Target, the N-terminal region of a MaoC-like dehydratase domain-containing protein from Pseudomonadota: MTRPSEIKPREGEQRGTTYDDYVIGDTLPPLHFSVTPEIMQEYAGVVDGDAAGYEVDGRRAALPSVLQVYFMAVLYSKYPPQQGGVMGSNQFRFFEPIWADESIDIVGTGRIEKKFVKRDKRYVSFSADFKDKNGRMIAQALNVSHFPE

Starting design, a 69-residue minibinder: MPKRIIPGEELDKPAEELPLPEVEINVDPDDPEQVRKAIRLAARLAGLDLAEALANGEDVTIILNFDPE

Folding the sequences together gives this model.
Amino acid sequence: MTRPSEIKPREGEQRGTTYDDYVIGDTLPPLHFSVTPEIMQEYAGVVDGDAAGYEVDGRRAALPSVLQVYFMAVLYSKYPPQQGGVMGSNQFRFFEPIWADESIDIVGTGRIEKKFVKRDKRYVSFSADFKDKNGRMIAQALNVSHFPE
Amino acid sequence: MPKRIIPGEELDKPAEELPLPEVEINVDPDDPEQVRKAIRLAARLAGLDLAEALANGEDVTIILNFDPE
Repeated sequence: MTRPSEIKPREGEQRGTTYDDYVIGDTLPPLHFSVTPEIMQEYAGVVDGDAAGYEVDGRRAALPSVLQVYFMAVLYSKYPPQQGGVMGSNQFRFFEPIWADESIDIVGTGRIEKKFVKRDKRYVSFSADFKDKNGRMIAQALNVSHFPE
Repeated sequence: MPKRIIPGEELDKPAEELPLPEVEINVDPDDPEQVRKAIRLAARLAGLDLAEALANGEDVTIILNFDPE
């Protein structure tokens, strides 16, 4: 089980990814992880300061943004973080709740979507789908980041 | 579907006053306080808006934008 705080580049991969390393259309290795009520509470304490949560149809649900911590790990499993890379935007589309009273096993699958230049900055975008063990779509995410010249 | 853009100076608004199916939060990445507030707001909106959207057969999109144009 991978906690949000435990997602790191592997030892021995000290070189970060460069803009030229990214291959448009490249599929990223599936990231398997479990989100437990303990992880949900830990995340909520870090981002919200209030661990009360919210309800969907009378049942307590976790902050679905907990998936944001795992999103970058989908990329980093193949393209280690580059020093100097700058996040441009993160977009999440949420379809289903994550229940606060049970663990859920999730698979994140990703793809390098685009590389482009805008206002003299070099941008890379990648996406991920987050599905439960039955293939039910929980969320989709898109990151756009840029690199210094 | 209409997109609500939340400027960085409005990040203290209660999430309950901002319910929309698509929200973009503009964040100054060089202001750590604004970044923290934006992440907190995005997390609260995702939970509240998802509950409401599911009741209507819809989904929710939240965007954190650190490089607004």

The site combines an exposed strand edge with the surface beside it. Binder strand 3 pairs with that edge, its V60, I62 and L64 making backbone hydrogen bonds to target F94, F92 and N90. In the binder's tail, F66 and D67 continue the pairing at target G88. Binder helix 1 lies alongside, reaching from target V47 and D48 across P64 and F94 to P97.

All structures and binding outcomes here are computed predictions, and none comes from an experiment. Each candidate is made from the incumbent, the best design so far, and changes always refer to binder residues.

L48V/A51L is a poorer predicted binder than the starting design. Both helix 1 residues sit at the rim of the interface, L48 grazing target Y54 and A51 grazing target Y54, E55 and V56. After the changes, the binder cannot be placed with confidence. Valine's weaker helix preference or leucine's extra bulk could be responsible.

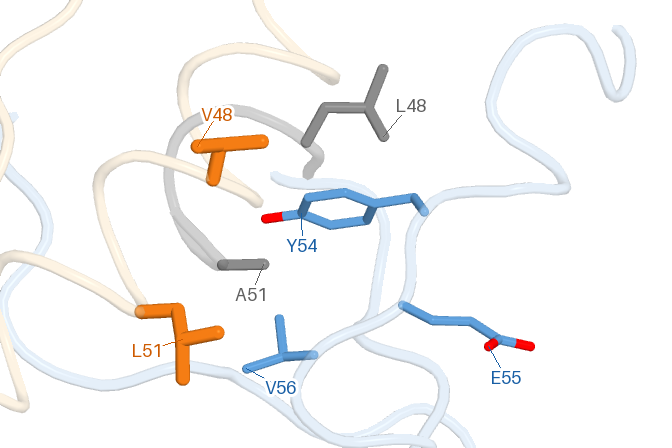
L48V and A51L beside target Y54, E55 and V56, with old side chains in gray, new ones in orange and target residues in blue. These views use one predicted model apiece and draw its polar contacts as dashes; the discussion ignores those that don't recur across predictions.

G47V gives a far better predicted binder and becomes the incumbent. The glycine in helix 1 only brushes target Y54 and P64, whereas valine settles against Y54, L63 and P64. The likely explanation is that a compact nonpolar side chain fills a hydrophobic hollow that glycine leaves empty. Replacing a flexible glycine may also steady the helix.

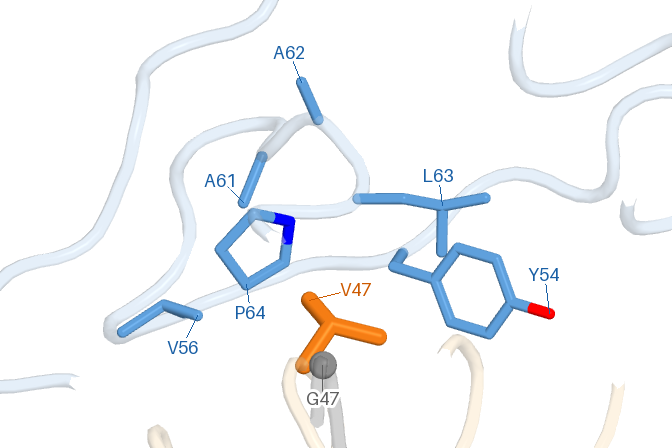
G47V among target residues including Y54, L63 and P64.

With N65E, predicted binding is much poorer. Binder N65 sits in strand 3, in faint contact with target G88 and S89, and the glutamate version has no reliable docking arrangement. Such light contacts do not explain so large a loss, though a new charge may be hard to accommodate beside the paired strands.

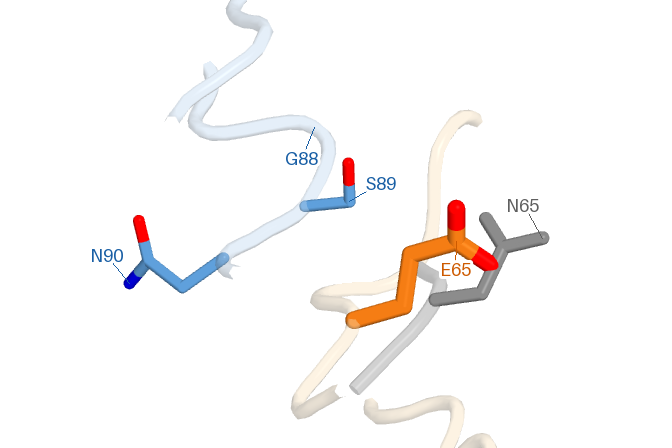
N65E next to target G88, S89 and N90.

V47A/D59E is a far poorer predicted binder. Alanine keeps the contact with target Y54 but loses L63 and P64. In the loop before strand 3, glutamate preserves the salt bridge to target R93 and the contact with F95, though it no longer lies against R93. New contacts from binder R44 to target Y54 and binder T61 to target R93 do not compensate. Partly emptying the hollow is the more plausible cause, but neither change is isolated.

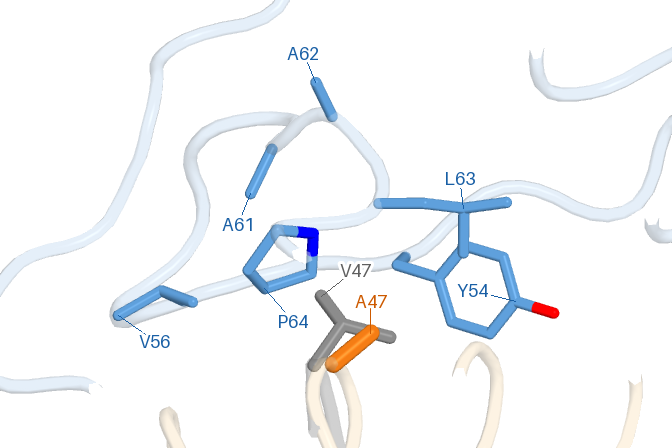
V47A facing target Y54, L63, P64 and their neighbours.

The candidate L54M/V60F comes out much poorer in predicted binding. In the incumbent, helix residue L54 rests on target P97, and V60 in strand 3 shares a backbone hydrogen bond with target F94. The altered binder has no dependable placement. Phenylalanine can make the same backbone bond, so any harm from it probably reflects its size, while flexible methionine may fit the proline less snugly.

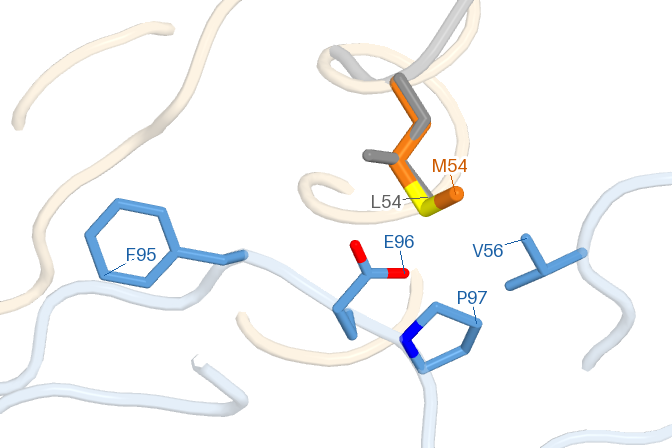
L54M near target V56, F95, E96 and P97.

E10D leaves predicted binding about the same, and the incumbent stays. This binder loop position makes no lasting contact with the target as either residue. Shortening a side chain away from the interface while keeping its charge appears to matter little.

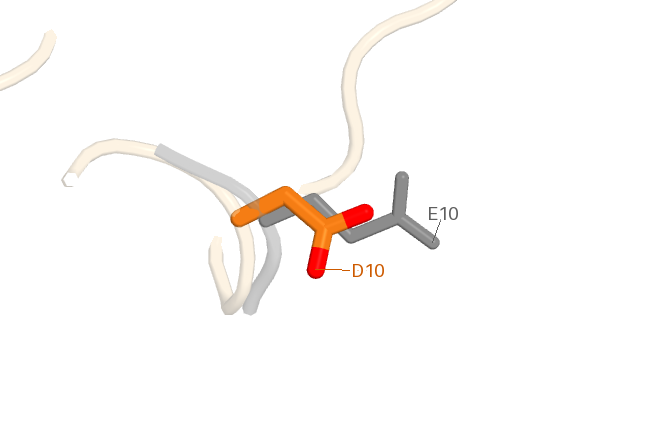
E10D, with no target residue near enough to be drawn.

V47Y makes a far poorer predicted binder. Valine's fit against target Y54, L63 and P64 gives way to an uncertain complex. This single change shows that more bulk is not automatically useful here: the space that accepts valine is probably too small for a rigid ring tipped with a hydroxyl.

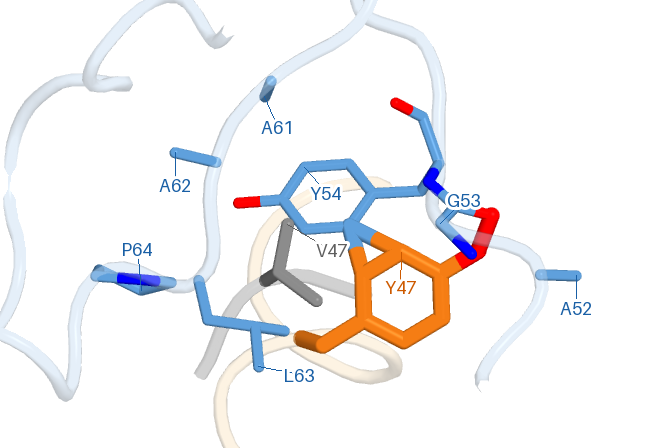
V47Y with the surrounding target residues, including Y54, L63 and P64.

Predicted binding falls sharply with A46F/L48M/P68E. In the incumbent's helix, A46 nestles against target P64 and F94, and L48 leans on target Y54. Binder P68, in the tail, has no steady partner. The candidate yields no trustworthy bound structure. Phenylalanine in an alanine-sized space could push the helix away, although the other changes may contribute.

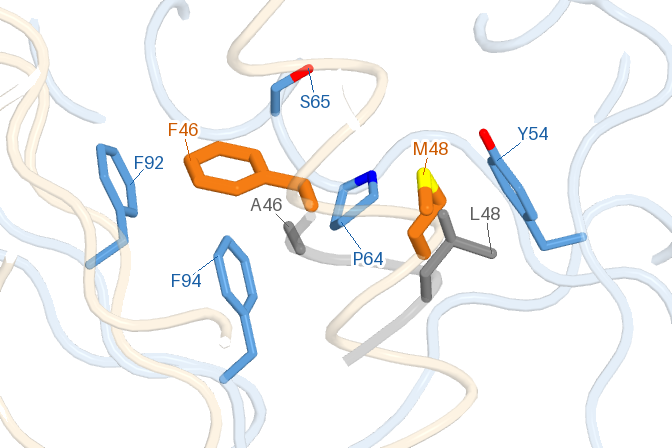
A46F and L48M with target Y54, P64, S65, F92 and F94.

R40M/V47L/F66Y is also a much poorer predicted binder. Beforehand, binder R40 contacts target D48, binder V47 occupies the hollow, and binder F66 lies over target M87 and G88 with a backbone bond to G88. Afterwards, the binder's position is unresolved. Lost positive charge near an aspartate, a longer side chain in the hollow and a hydroxyl near methionine are all possible costs.

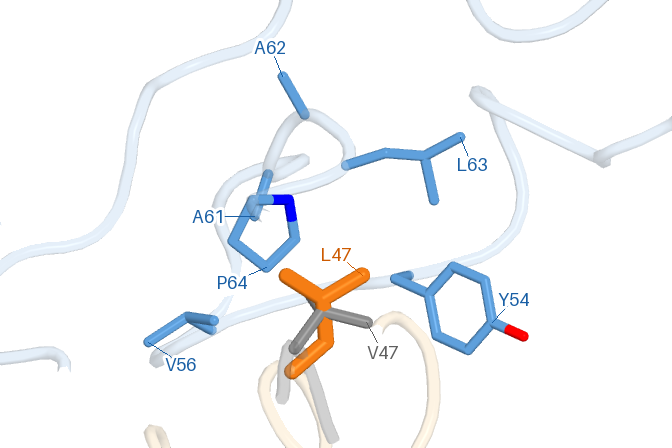
V47L at the target patch that includes Y54, L63 and P64.

For I39V/A46G, the result is a far poorer predicted binder. Both changes trim helix 1 where it meets the target, I39 at target V47 and A46 at target P64 and F94. No convincing complex emerges. The smaller residues presumably bury less nonpolar surface, and glycine may loosen the helix as well.

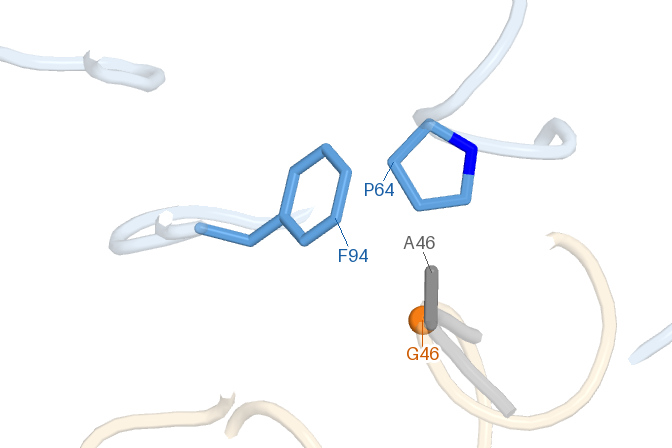
A46G opposite target P64 and F94.

R40Y/E69D is predicted to bind much more poorly. The incumbent sets R40 against target D48, while its tail residue E69 forms a salt bridge with target K118. The candidate's contacts are too uncertain to read. Tyrosine removes a positive charge beside an acidic residue and aspartate shortens the reach toward lysine, so either end of the interface could be affected.

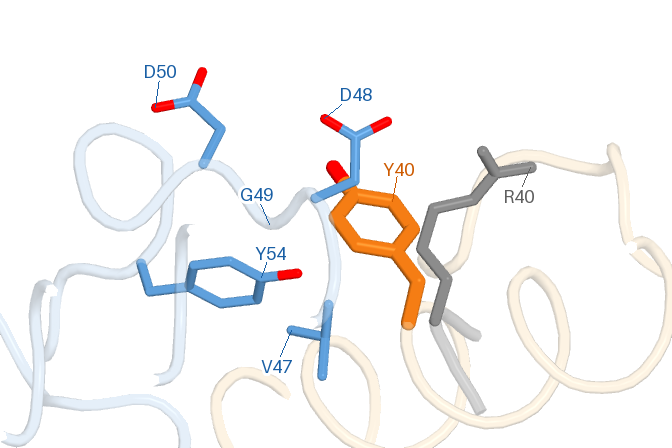
R40Y near target V47, D48, G49, D50 and Y54.

F66L/E69R yields a far poorer predicted binder. In the incumbent's tail, F66 covers target M87 and G88, and E69 pairs with target K118. With both replaced, the binder finds no well-defined seat. Leucine offers less flat surface than phenylalanine, and arginine brings positive charge toward target K118 and R119; either could unsettle the tail.

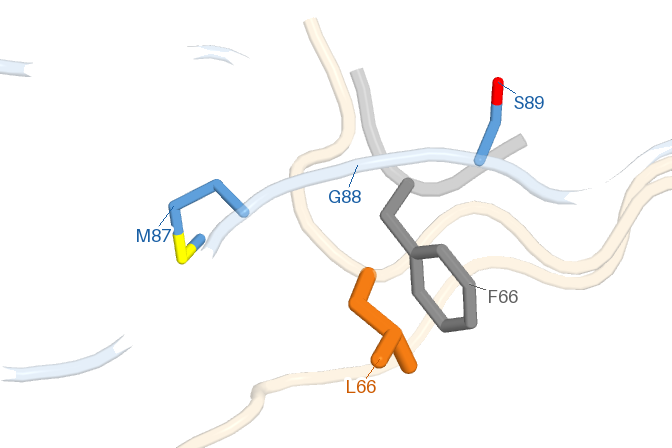
F66L alongside target M87, G88 and S89.

With R44Q/D59E/T61R, the design is again much poorer in predicted binding. Binder R44 and D59 form salt bridges to target D48 and R93 in the incumbent, and binder T61 touches target Q91. The new complex cannot be modelled reliably. Glutamine gives up the helix's charge pair with target D48, and an arginine on strand 3 might repel target R93, but their effects cannot be separated.

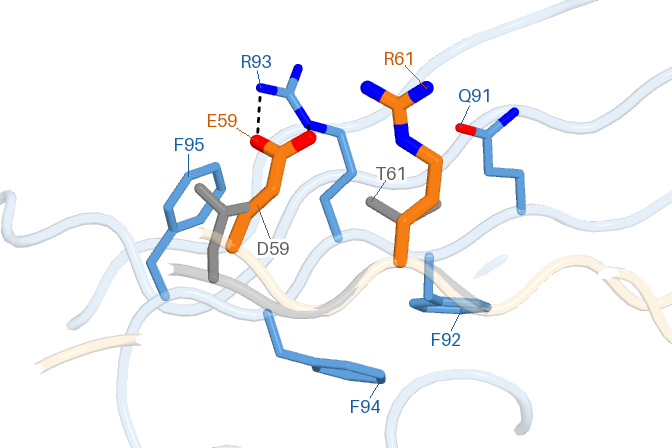
D59E and T61R along target Q91, F92, R93, F94 and F95.

V47A/N65D is a far poorer predicted binder than the incumbent. It shrinks the valine lying against target Y54, L63 and P64, and adds an acid where asparagine skims target G88 and S89. No clear binding mode remains. The result echoes both V47A/D59E and N65E, consistent with an underfilled hollow, an unwelcome charge on strand 3, or both.

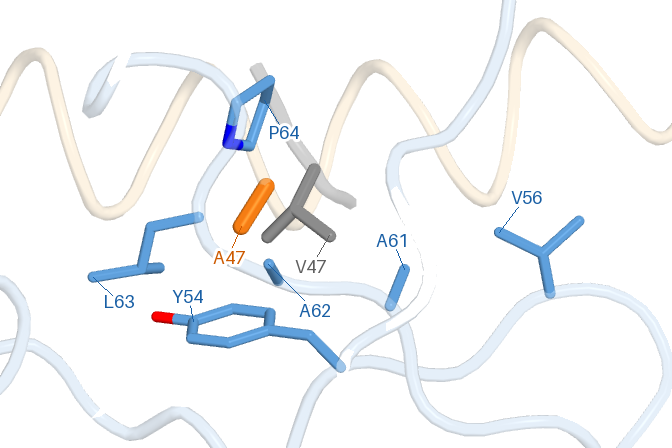
V47A with target Y54, V56, A61, A62, L63 and P64.

M1G/L20N produces a far better predicted binder, and both changes join G47V in the incumbent. Neither loop position has a persistent target contact before or after, so the contacts do not explain the gain. An effect on the binder's own fold is possible, with no way to assign it to either change.

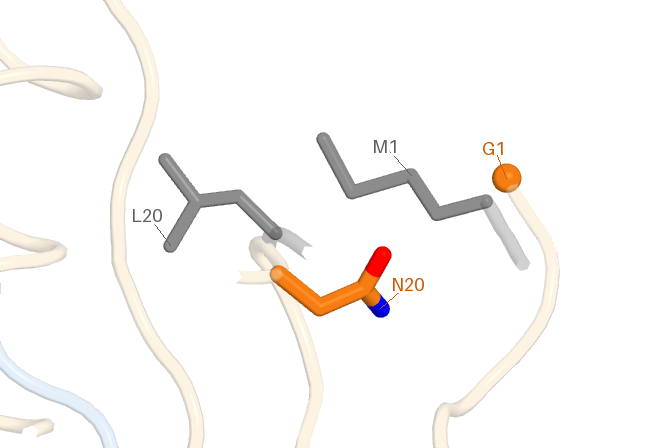
M1G and L20N, with no target residue within drawing distance.

D59A is about level with the incumbent in predicted binding and is not kept. Alanine loses aspartate's packing and salt bridge with target R93 but still touches F95, while binder T61 picks up a contact with target R93. The salt bridge appears dispensable, perhaps because an exposed charge pair gains little over contact with water, or because the threonine compensates.

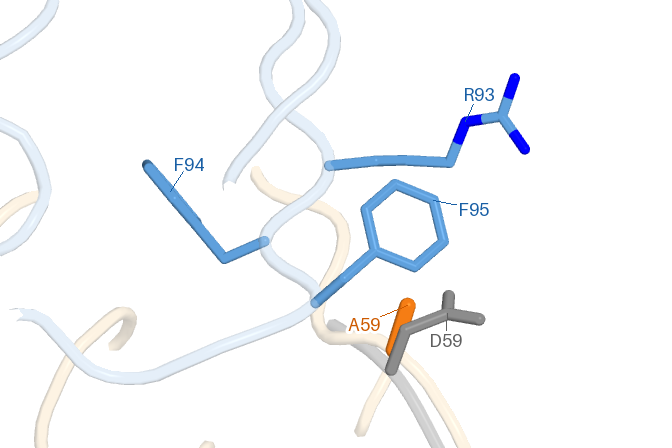
D59A beside target R93, F94 and F95.

P7Q/A42G/D59A is a better predicted binder, and all three changes are carried forward. Binder positions 7, in a loop, and 42, in helix 1, have no steady target contact in either form. Alanine 59 again keeps target F95 and gives up R93, which binder T61 now meets. Since D59A alone makes little difference, the gain probably involves P7Q, A42G or the combination, for reasons the contacts do not reveal.

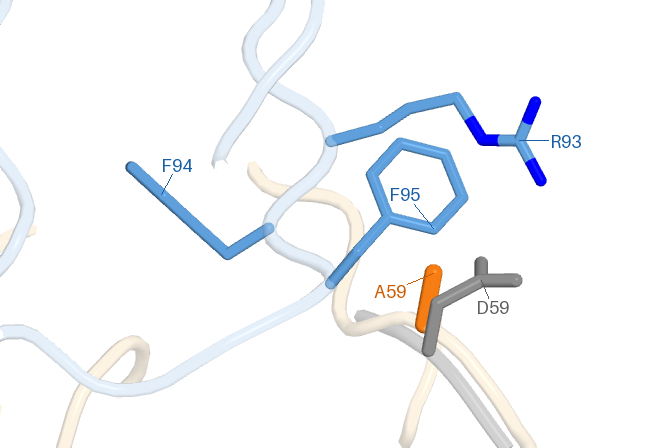
The D59A change of this candidate, with target R93, F94 and F95.

L18F/L54A/E69D makes no appreciable difference to predicted binding, so the incumbent stands. Binder loop position 18 remains without a regular partner. Alanine 54 loses target P97 and only grazes F95, while aspartate 69 trades the incumbent's salt bridge, now with target R119, for a glancing contact with K118. Meanwhile binder L50 gains target F95 and E96, and binder A59 reaches target R93, which may offset the losses. E69D is tolerated here, suggesting that R40Y mattered more in their earlier pairing, though the background differs.

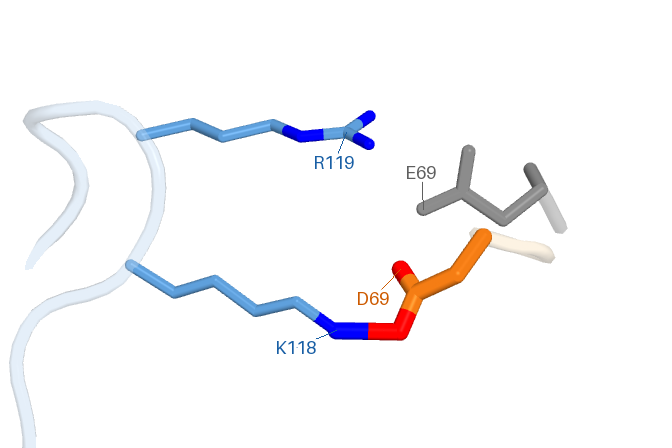
E69D near target K118 and R119.

The best design overall carries M1G/P7Q/L20N/A42G/G47V/D59A. It is a far better predicted binder than the start, and its interface is modelled with confidence.

Final sequence: GPKRIIQGEELDKPAEELPNPEVEINVDPDDPEQVRKAIRLGARLAVLDLAEALANGEAVTIILNFDPE

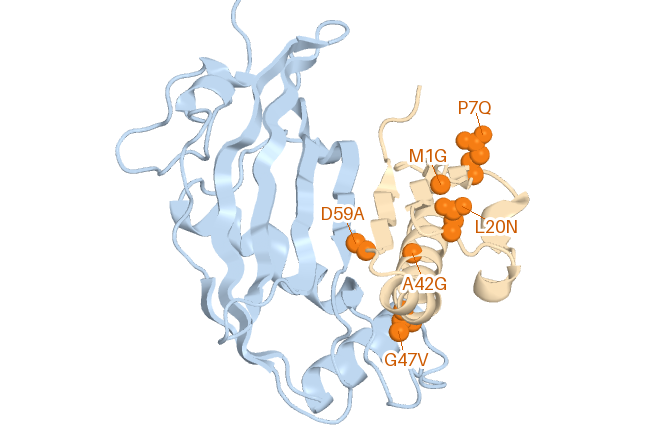
The whole final complex, with the target in pale blue, the binder in pale orange and side chains that differ from the start as orange spheres.

Against this target, the predictions favor a strand paired with the exposed edge and a closely fitted helix beside it. Binder V60, I62, L64, F66 and D67 supply the backbone hydrogen bonds along target G88 to F94. Among the side chains, binder T61 and I63 meet target Q91, aromatic F66 covers target M87, and acidic D67 engages target K121 and Y123. An acid at binder position 65 is disfavored, most clearly glutamate.

On the helix, the clearest preference is for a compact hydrophobic residue, valine, at binder position 47, against target Y54, L63 and P64. Glycine and tyrosine are far poorer predicted choices, as are the combinations containing alanine or leucine. The favored design also keeps small A46 against target P64 and F94, nonpolar I39 against target V47, L50 against target F94 and P97, and positive R40 and R44 near target D48. Candidates that resize binder position 46, enlarge 60, replace F66 or remove either arginine all fare much worse in prediction, though always alongside other changes.

The periphery looks more forgiving: the salt bridges from binder positions 59 and 69 and the contact from binder L54 can be lost at little predicted cost when other contacts form. Changes away from the interface can help too, but at the site itself the predictions favor preserving the strand pairing and filling the hydrophobic hollow without crowding it.